# Designing a nanobody against a DUF1694 domain protein

The target is a DUF1694 domain-containing protein from Bacillaceae.

Target sequence: MARDVNEVLEHAIRGGLETKPAERRIFLTTIAERLHLALTINQVRSNVIYSEVERALKAKPNIQMFINGQLAYSDYNEYVKLAMINNIPYTVVSATTDTPFGLVIANQNMPVETNHPYIEDDIHKQDIERY

Starting nanobody, numbered sequentially rather than by an antibody scheme: QVQLQESGGGLVQAGGSLRLSCAASGNIPSNSLMGWYRQAPGKEREFVAGILRDGSTFYADSVKGRFTISRDNAKNTVYLQMNSLKPEDTAVYYCAVYAPRPDDLYYYYPYWGQGTQVTVSS

The predicted pose of the binder on its target:
Amino acid sequence: MARDVNEVLEHAIRGGLETKPAERRIFLTTIAERLHLALTINQVRSNVIYSEVERALKAKPNIQMFINGQLAYSDYNEYVKLAMINNIPYTVVSATTDTPFGLVIANQNMPVETNHPYIEDDIHKQDIERY
Amino acid sequence: QVQLQESGGGLVQAGGSLRLSCAASGNIPSNSLMGWYRQAPGKEREFVAGILRDGSTFYADSVKGRFTISRDNAKNTVYLQMNSLKPEDTAVYYCAVYAPRPDDLYYYYPYWGQGTQVTVSS
């Protein structure tokens, strides 16, 4: 079954009566309404640096970055460099396999207008299929 | 608590050099990200130089080739060697470290020093 990322995430989120705890597991402690951008585990591990990350870190006030502790430092250090350049706080959350995501950029406390915070390249699609 | 103490600022003629130091104390991991920012009057604070967990360094384009950041992990001290100084380098220079907050060991927040004035006269 070719799986749409929104259908996969909706299924994972709607598995319980309380959607906020499920969203916080999926989105590395933040919630869907605050998301500017989410990269999957292997998107972060790839040798490609996604320019969308730098744009998100520069373009929006009051943002923060979350990193899945499953990743090694060498997987995400270029993104930490970008966060430091832009004076953005970040969190390395406890390692988890309960999510396909490795890195999330979100507003600290306000909903955002972004409705599709994903980069759906082949790496993304493969990670979502395996989830 | 993280405490940062900058030193080494002062007045220098254009073309001269200064070396800034920042001693960090408190509960700081030995491989913490450290860096320097600056703020000129009427402008926003801007990034100058950083040193990553693995020791690699990076710089703002405006200072690349003239400034060098280094770190002494034994002293928890970061340095900024500033050569070929220009009047536009005049600013308050702030040391920063990304360190965990006491109430969240996984949250890396930039802590700031009080700053040291660098003035470059022409």

Every structure here, and every gain, loss or tie, is a computed estimate rather than a measurement.

## 1. R53V, F58E, Y107V

In the nanobody's CDR2, R53 hydrogen-bonds through its backbone to target Y73, and F58 lies against target K81, M84 and I85. In CDR3, Y107 rests on target P89. What happens if all three change?

The candidate ranks far worse than the starting design, which remains the template. No reliable pose emerges. Putting a charge beside the greasy M84 and I85 may be costly, though the changes cannot be separated.

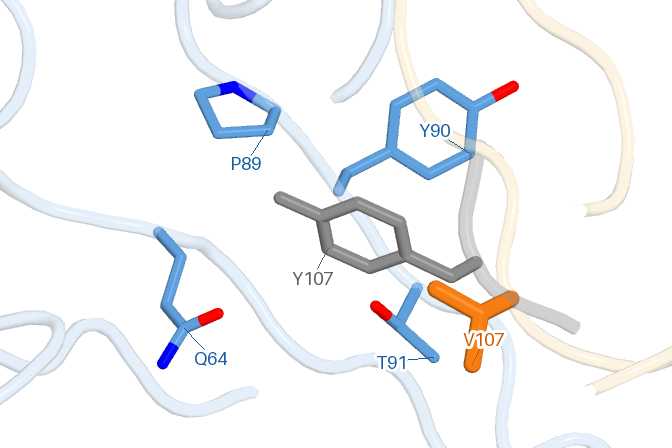
Y107V near target P89, Y90 and T91, with the old side chain gray, the new one orange and target residues blue. Here and below, any dashes link polar atoms that lie close in one sampled model; the description keeps to bonds found in a majority of the models.

## 2. D54G, Y98L, Y106R

D54 grazes target Y73 and N77. Y98, in CDR3, contacts target M84, I88 and Y90 and hydrogen-bonds to the I88 backbone, while Y106 pairs backbones with target V92. How much do these side chains matter?

Together the changes are predicted to be harmless but no help, so the template stays. G54 has no stable contact and R53 loses its hydrogen bond. However, L98 still reaches M84 and Y90, and R106 keeps the backbone pairing, which may explain the tie.

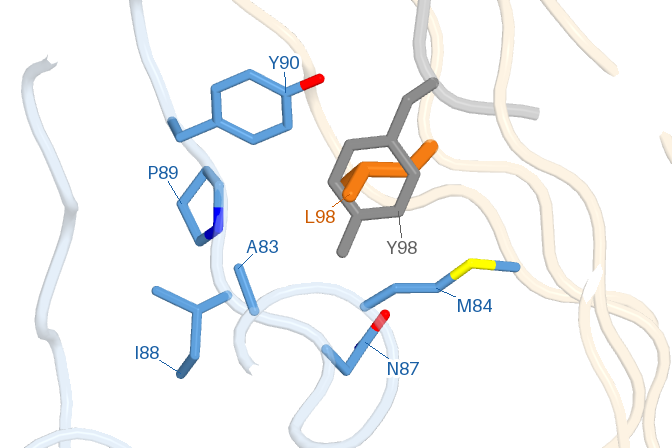
Y98L beside target M84, I88 and Y90.

## 3. I51F, F58E, Y108L

I51 only brushes target M84, and F58 covers the target helix around it. Y108 pairs backbones with target Y90 and also leans on it. How does this combination fare?

It scores far below the template, with no dependable pose. Glutamate at 58 is shared with the first candidate, which adds to the suspicion without proving it.

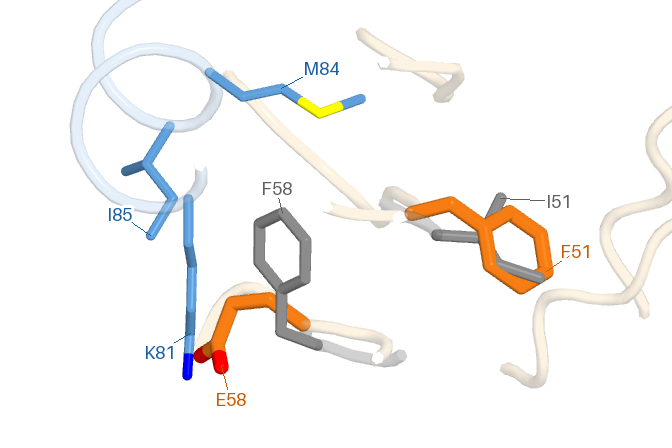
F58E and I51F, laid onto the template's pose, near target K81, M84 and I85.

## 4. Y107L

Y107 sits on target P89, just before a strand. What does leucine alone do here?

Predicted affinity is higher, and this becomes the template. L107 keeps the P89 contact, while L33 loses target V80 and R53 loses its hydrogen bond. The ring is evidently dispensable, but the contacts do not explain the gain.

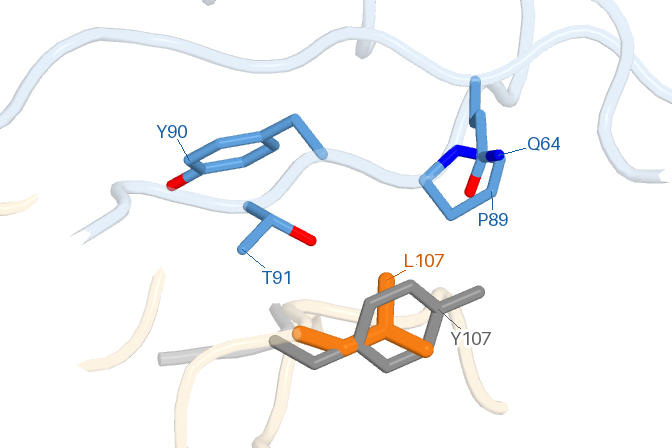
Y107L beside target P89, Y90 and T91.

## 5. P29S, L33P, D104N

Of these, only L33 in CDR1 has steady contacts, with target M84 and Y90. What follows from moving a proline within CDR1 and removing a CDR3 charge?

The candidate outperforms the template in silico and replaces it. P33 retains only M84, S29 stays free, and N104 just reaches target T91. With little new contact, altered loop shape or charge is a possible cause.

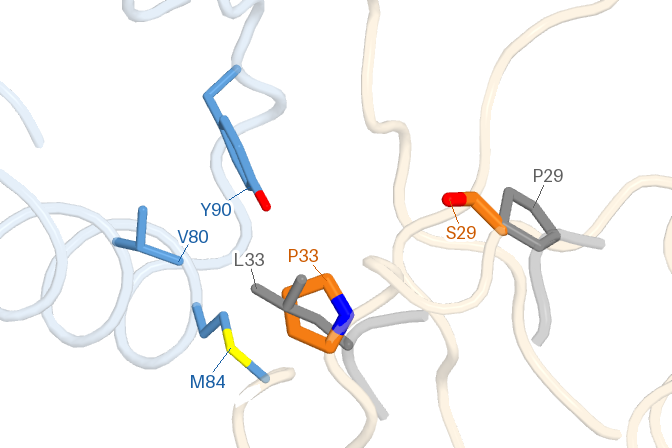
L33P and P29S, with target V80, M84 and Y90.

## 6. R53H, F58L, Y108S

R53 now simply rests on target Y73, F58 spans target K81, M84 and I85, and Y108 holds target Y90. Will smaller residues serve?

This candidate ranks worse and is dropped. H53 and S108 keep their partners, but L58 misses M84, and Y106 no longer pairs with target V92. Less coverage of the helix and a looser strand pairing may both contribute.

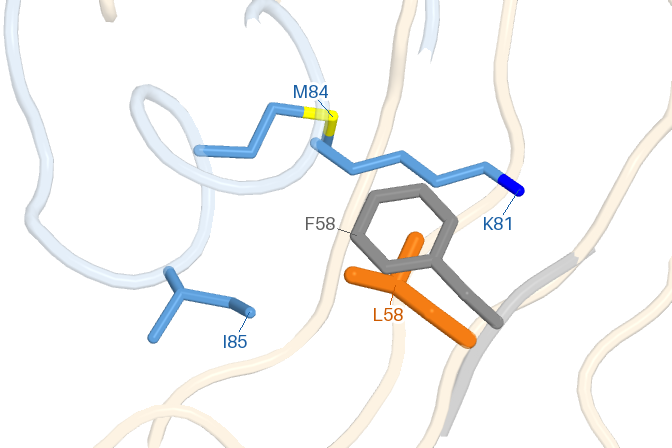
F58L against target K81, M84 and I85.

## 7. D54Y, F58Y, Y98N

In this template D54 touches target Y73, and F58 still covers the helix. Y98 contacts target M84, I88 and Y90 and hydrogen-bonds to the A83 and I88 backbones. What do these replacements bring?

Predicted affinity falls sharply, and no pose can be trusted. Asparagine is short and polar, so it plausibly leaves the hydrophobic space by M84 and Y90 unfilled, although either new tyrosine could also interfere.

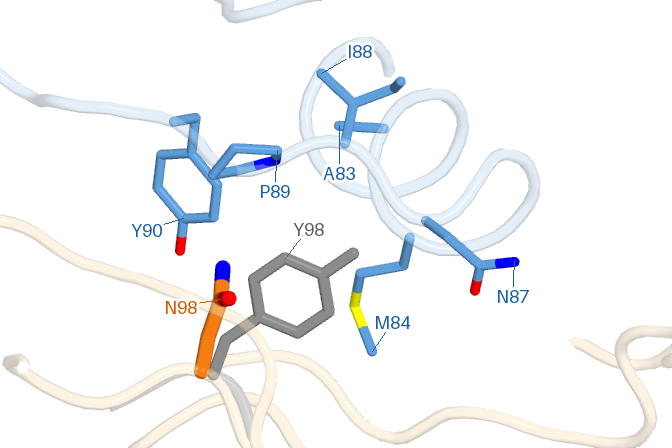
Y98N, laid onto the template's pose, among target M84, I88 and Y90.

## 8. L52M, F58I, Y106W

L52 in CDR2 lies along target Y73, N77 and K81, F58 continues to M84 and I85, and Y106 pairs with target V92. Are hydrophobic side chains interchangeable here?

The candidate underperforms in silico. M52 trades Y73 and N77 for M84, which I58 gives up, and W106 keeps its pairing. New hydrogen bonds from D54 to target N77 and S56 to target K81 apparently fail to compensate.

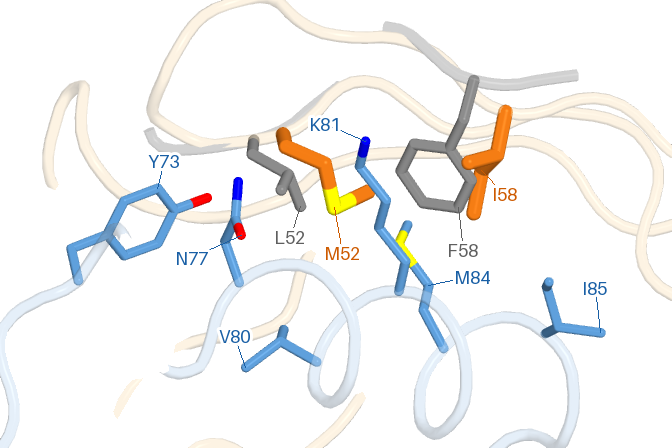
L52M and F58I along target Y73, N77, K81, M84 and I85.

## 9. N31D, R101P, Y106G

N31 in CDR1 and R101 in CDR3 have no lasting target contact, and Y106 meets target V92 through its backbone. What if its side chain goes entirely?

The set is predicted to be helpful and becomes the template. G106 keeps the pairing, which needs no side chain. D31 and P101 stay off the target, and Y98 loses its bond to target A83 and its packing against I88. Proline and glycine may suit the loop's bends, but neither is tested alone.

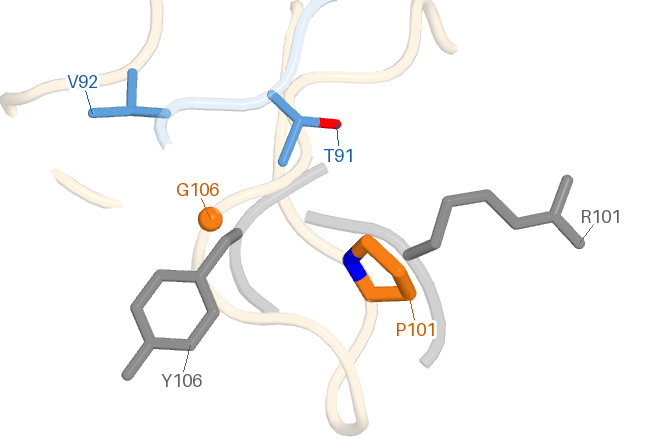
Y106G and R101P, with target T91 and V92.

## 10. S56F, Y98L

S56 in CDR2 skims target K81. Y98 contacts target M84 and Y90 and bonds to the I88 backbone. How does leucine do in this company?

The candidate ranks far worse. L98 keeps M84 and Y90 without the hydrogen bond, F56 gains nothing, and L52 loses target N77 and K81. Since Y98L appeared in an earlier tie, the bulky F56 is a suspect, though the template has also changed.

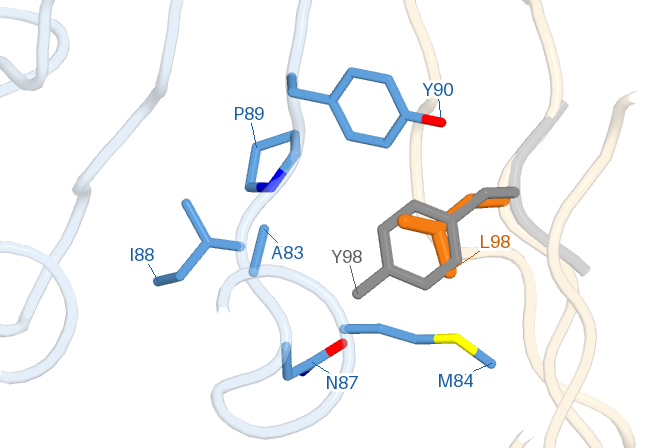
Y98L near target M84, I88 and Y90.

## 11. G35A, Y108D

G35 sits at the fringe of target M84, and Y108 both pairs with and leans on target Y90. What do a methyl group and a carboxylate do here?

They are predicted to be very harmful. A35 adds little, and D108 touches Y90 without the backbone bond. G106 also releases target V92, and L52 leaves target N77, although framework Y37 gains target N87. Aspartate favors strands poorly and may undo the pairing.

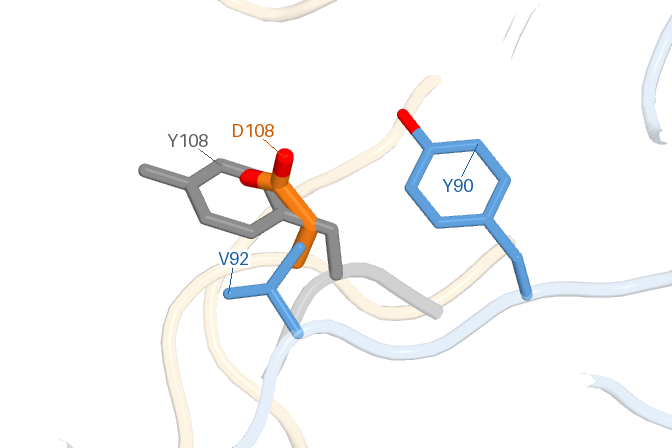
Y108D by target Y90 and V92, with the template laid onto the new pose.

## 12. Y98F, L105P

Y98 lies against target M84 and Y90, with its hydrogen bond to the I88 backbone. L105 has no steady partner. What comes of removing a hydroxyl and adding a proline?

The candidate scores above the template and takes its place. F98 keeps both hydrophobic contacts, so the hydrogen bond appears expendable. P105 stays clear of the target but may stiffen CDR3, and either change could supply the gain.

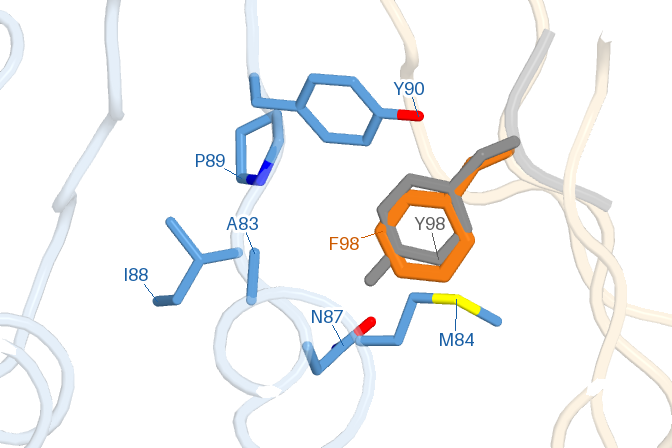
Y98F among target M84, I88 and Y90.

## 13. G50H, Y109N

G50 in CDR2 lightly touches target M84, as Y109 does target P89. Can polar side chains make more of these positions?

Predicted affinity is lower, and the pose shifts. H50 hydrogen-bonds to target Y73, while N109 remains marginal. P33 moves from M84 to Y73, Y37 swaps its M84 hydrogen bond for packing on M84 and I85, and framework F47 loses target I85. Histidine probably needs room that the original pose lacks.

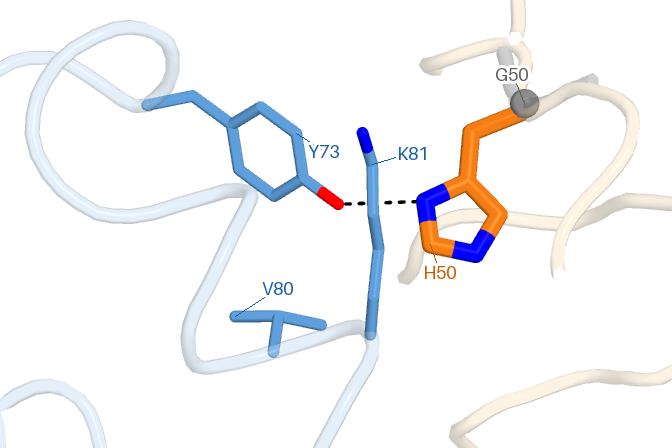
G50H near target Y73, V80 and K81, with the template laid onto the new pose.

## 14. F98N, Y108N

Both rings contact target Y90. F98 also meets target M84, and Y108 pairs with the strand. Can asparagines stand in?

The candidate underperforms heavily in silico. N98 hardly reaches either partner, and G106 loses target V92. N108 keeps its contacts and adds a bond to the Y90 backbone, while D54 and L107 settle against target Y73 and P89. These gains seem a poor exchange for hydrophobic bulk.

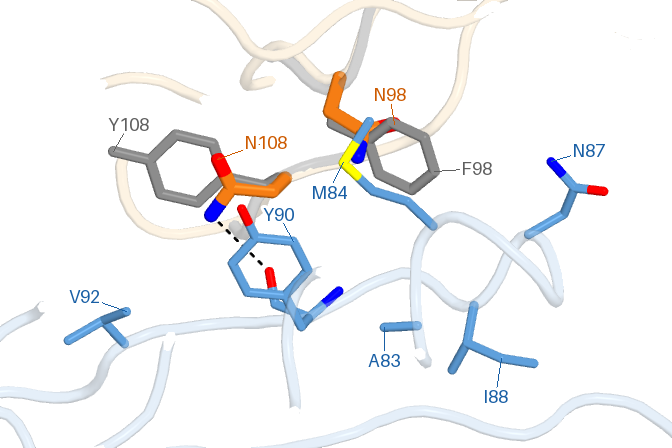
Y108N and F98N around target M84, Y90 and V92.

## 15. P33V, M34R, G50S

P33 rests on target M84, which M34 and G50 only graze. What happens when its surroundings are rebuilt?

The result scores far below the template. V33 and S50 contact M84 and D54 meets target Y73, but R34 remains peripheral and F98 loses target Y90. Position 34 usually faces a nanobody's core, where arginine could disturb the fold, and S50 may add crowding.

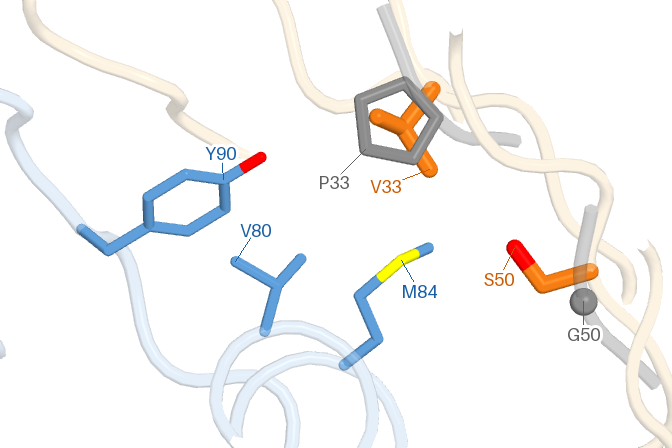
P33V and G50S near target V80, M84 and Y90.

## 16. G35M, G50Y, L107T

Both glycines border target M84, and L107 now only skims target P89, Y90 and T91. What do larger side chains at the glycines and a polar one at 107 achieve?

The candidate ranks far worse. M35 and Y50 reach M84, Y50 also meets target K81, and T107 hydrogen-bonds to T91. CDR3 gains contacts around target N87 and P89, but L52 loses K81, R53 loses Y73 and F58 loses M84. The added bulk seems to displace CDR2.

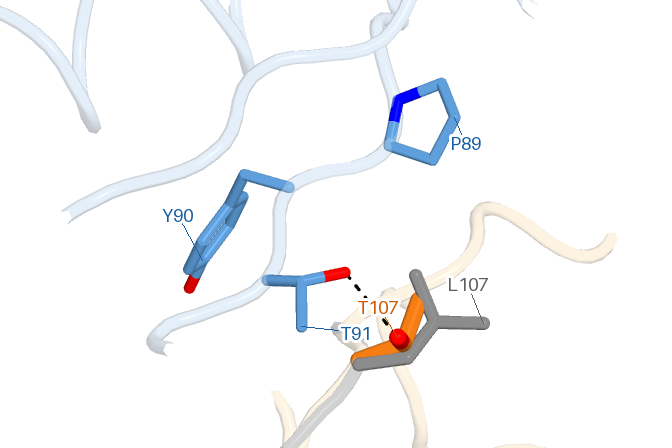
L107T beside target P89, Y90 and T91.

## 17. D54T, Y108V, P110S

D54 brushes target Y73 and N77, Y108 holds target Y90, and P110 lies against target P89. How does this trio compare?

It is predicted to be harmful. T54 contacts Y73, V108 keeps the pairing and packing, and S110 hydrogen-bonds to target N87, leaving P89 to Y109. However, F98 loses Y90 and framework W112 loses N87, suggesting that CDR3 seats less well.

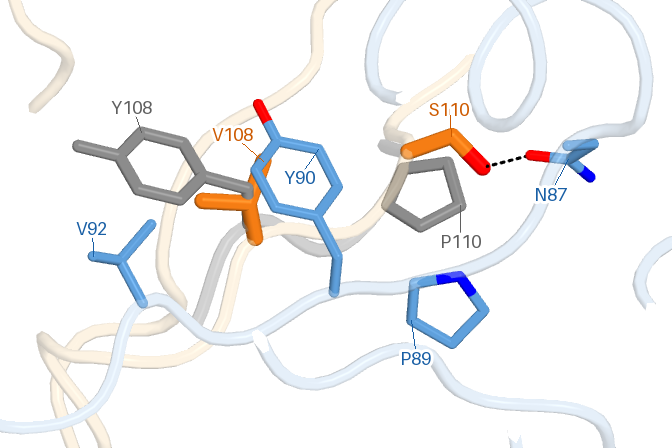
Y108V and P110S with target N87, P89, Y90 and V92.

## 18. L52F, Y108W, Y109F

L52 runs along target Y73, N77 and K81, Y108 holds target Y90, and Y109 grazes target P89. What does a different set of rings offer?

Predicted affinity is much lower. W108 and F109 keep the old contacts, S56 bonds to K81, and F98 gains target N87 and I88. F52, however, leaves Y73 and N77 for M84, while F58 loses K81 and M84. The neighboring rings may compete for one patch.

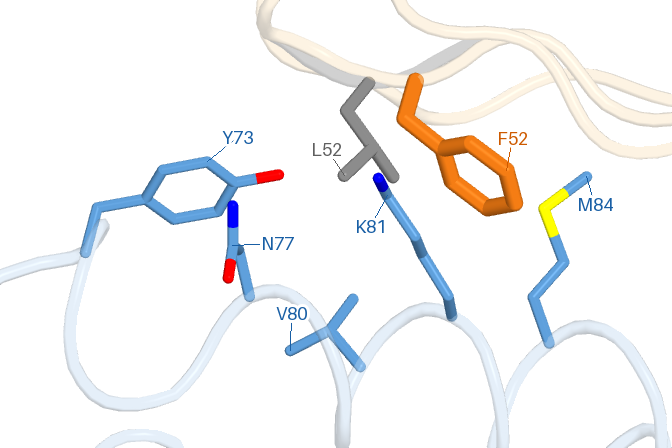
L52F along target Y73, N77, K81 and M84.

## What this target favors

Candidate 12 is the best design. It carries P29S, N31D, L33P, Y98F, R101P, D104N, L105P, Y106G and Y107L, and ranks far better than the start, with a confidently predicted interface.

Final sequence: QVQLQESGGGLVQAGGSLRLSCAASGNISSDSPMGWYRQAPGKEREFVAGILRDGSTFYADSVKGRFTISRDNAKNTVYLQMNSLKPEDTAVYYCAVFAPPPDNPGLYYPYWGQGTQVTVSS

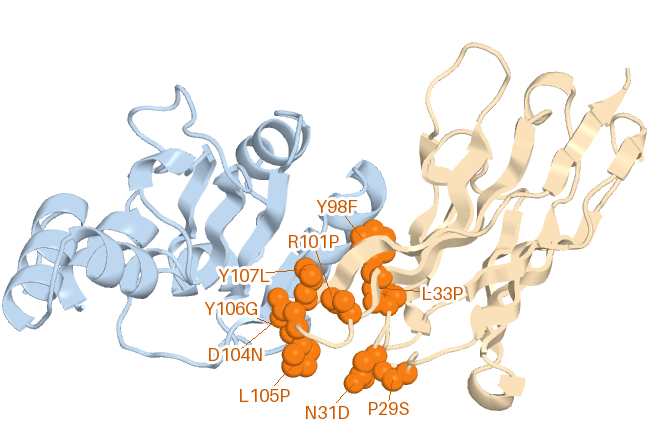
The final complex, with the target pale blue, the nanobody pale orange and changed side chains as orange spheres.

The predictions favor hydrophobic cover for the target's helix, centered on M84. Nanobody P33, F58 and F98 surround that residue, and Y37 hydrogen-bonds to its backbone. L52 and R53 extend toward target Y73, while F47 covers target I85. Leucine at 52, phenylalanine at 58 and a hydrophobic residue at 98, preferably aromatic, appear to suit these surfaces.

They also favor backbone pairing with the target's strand, from nanobody 106 to V92 and from 108 to Y90. Position 106 needs no side chain, whereas every candidate replacing Y108 ranks worse. Nearby, P110 and W112 cover target P89 and N87, and leucine is preferred to tyrosine at 107.

The predictions discourage enlarging G35 or G50, putting charge at 58 or 108, shrinking 98 to a polar residue, and trading packing for extra hydrogen bonds. Because those changes come in groups, these are patterns rather than isolated effects. The gains come with almost no new contact, which suggests preserving the interface while tuning the loops that present it.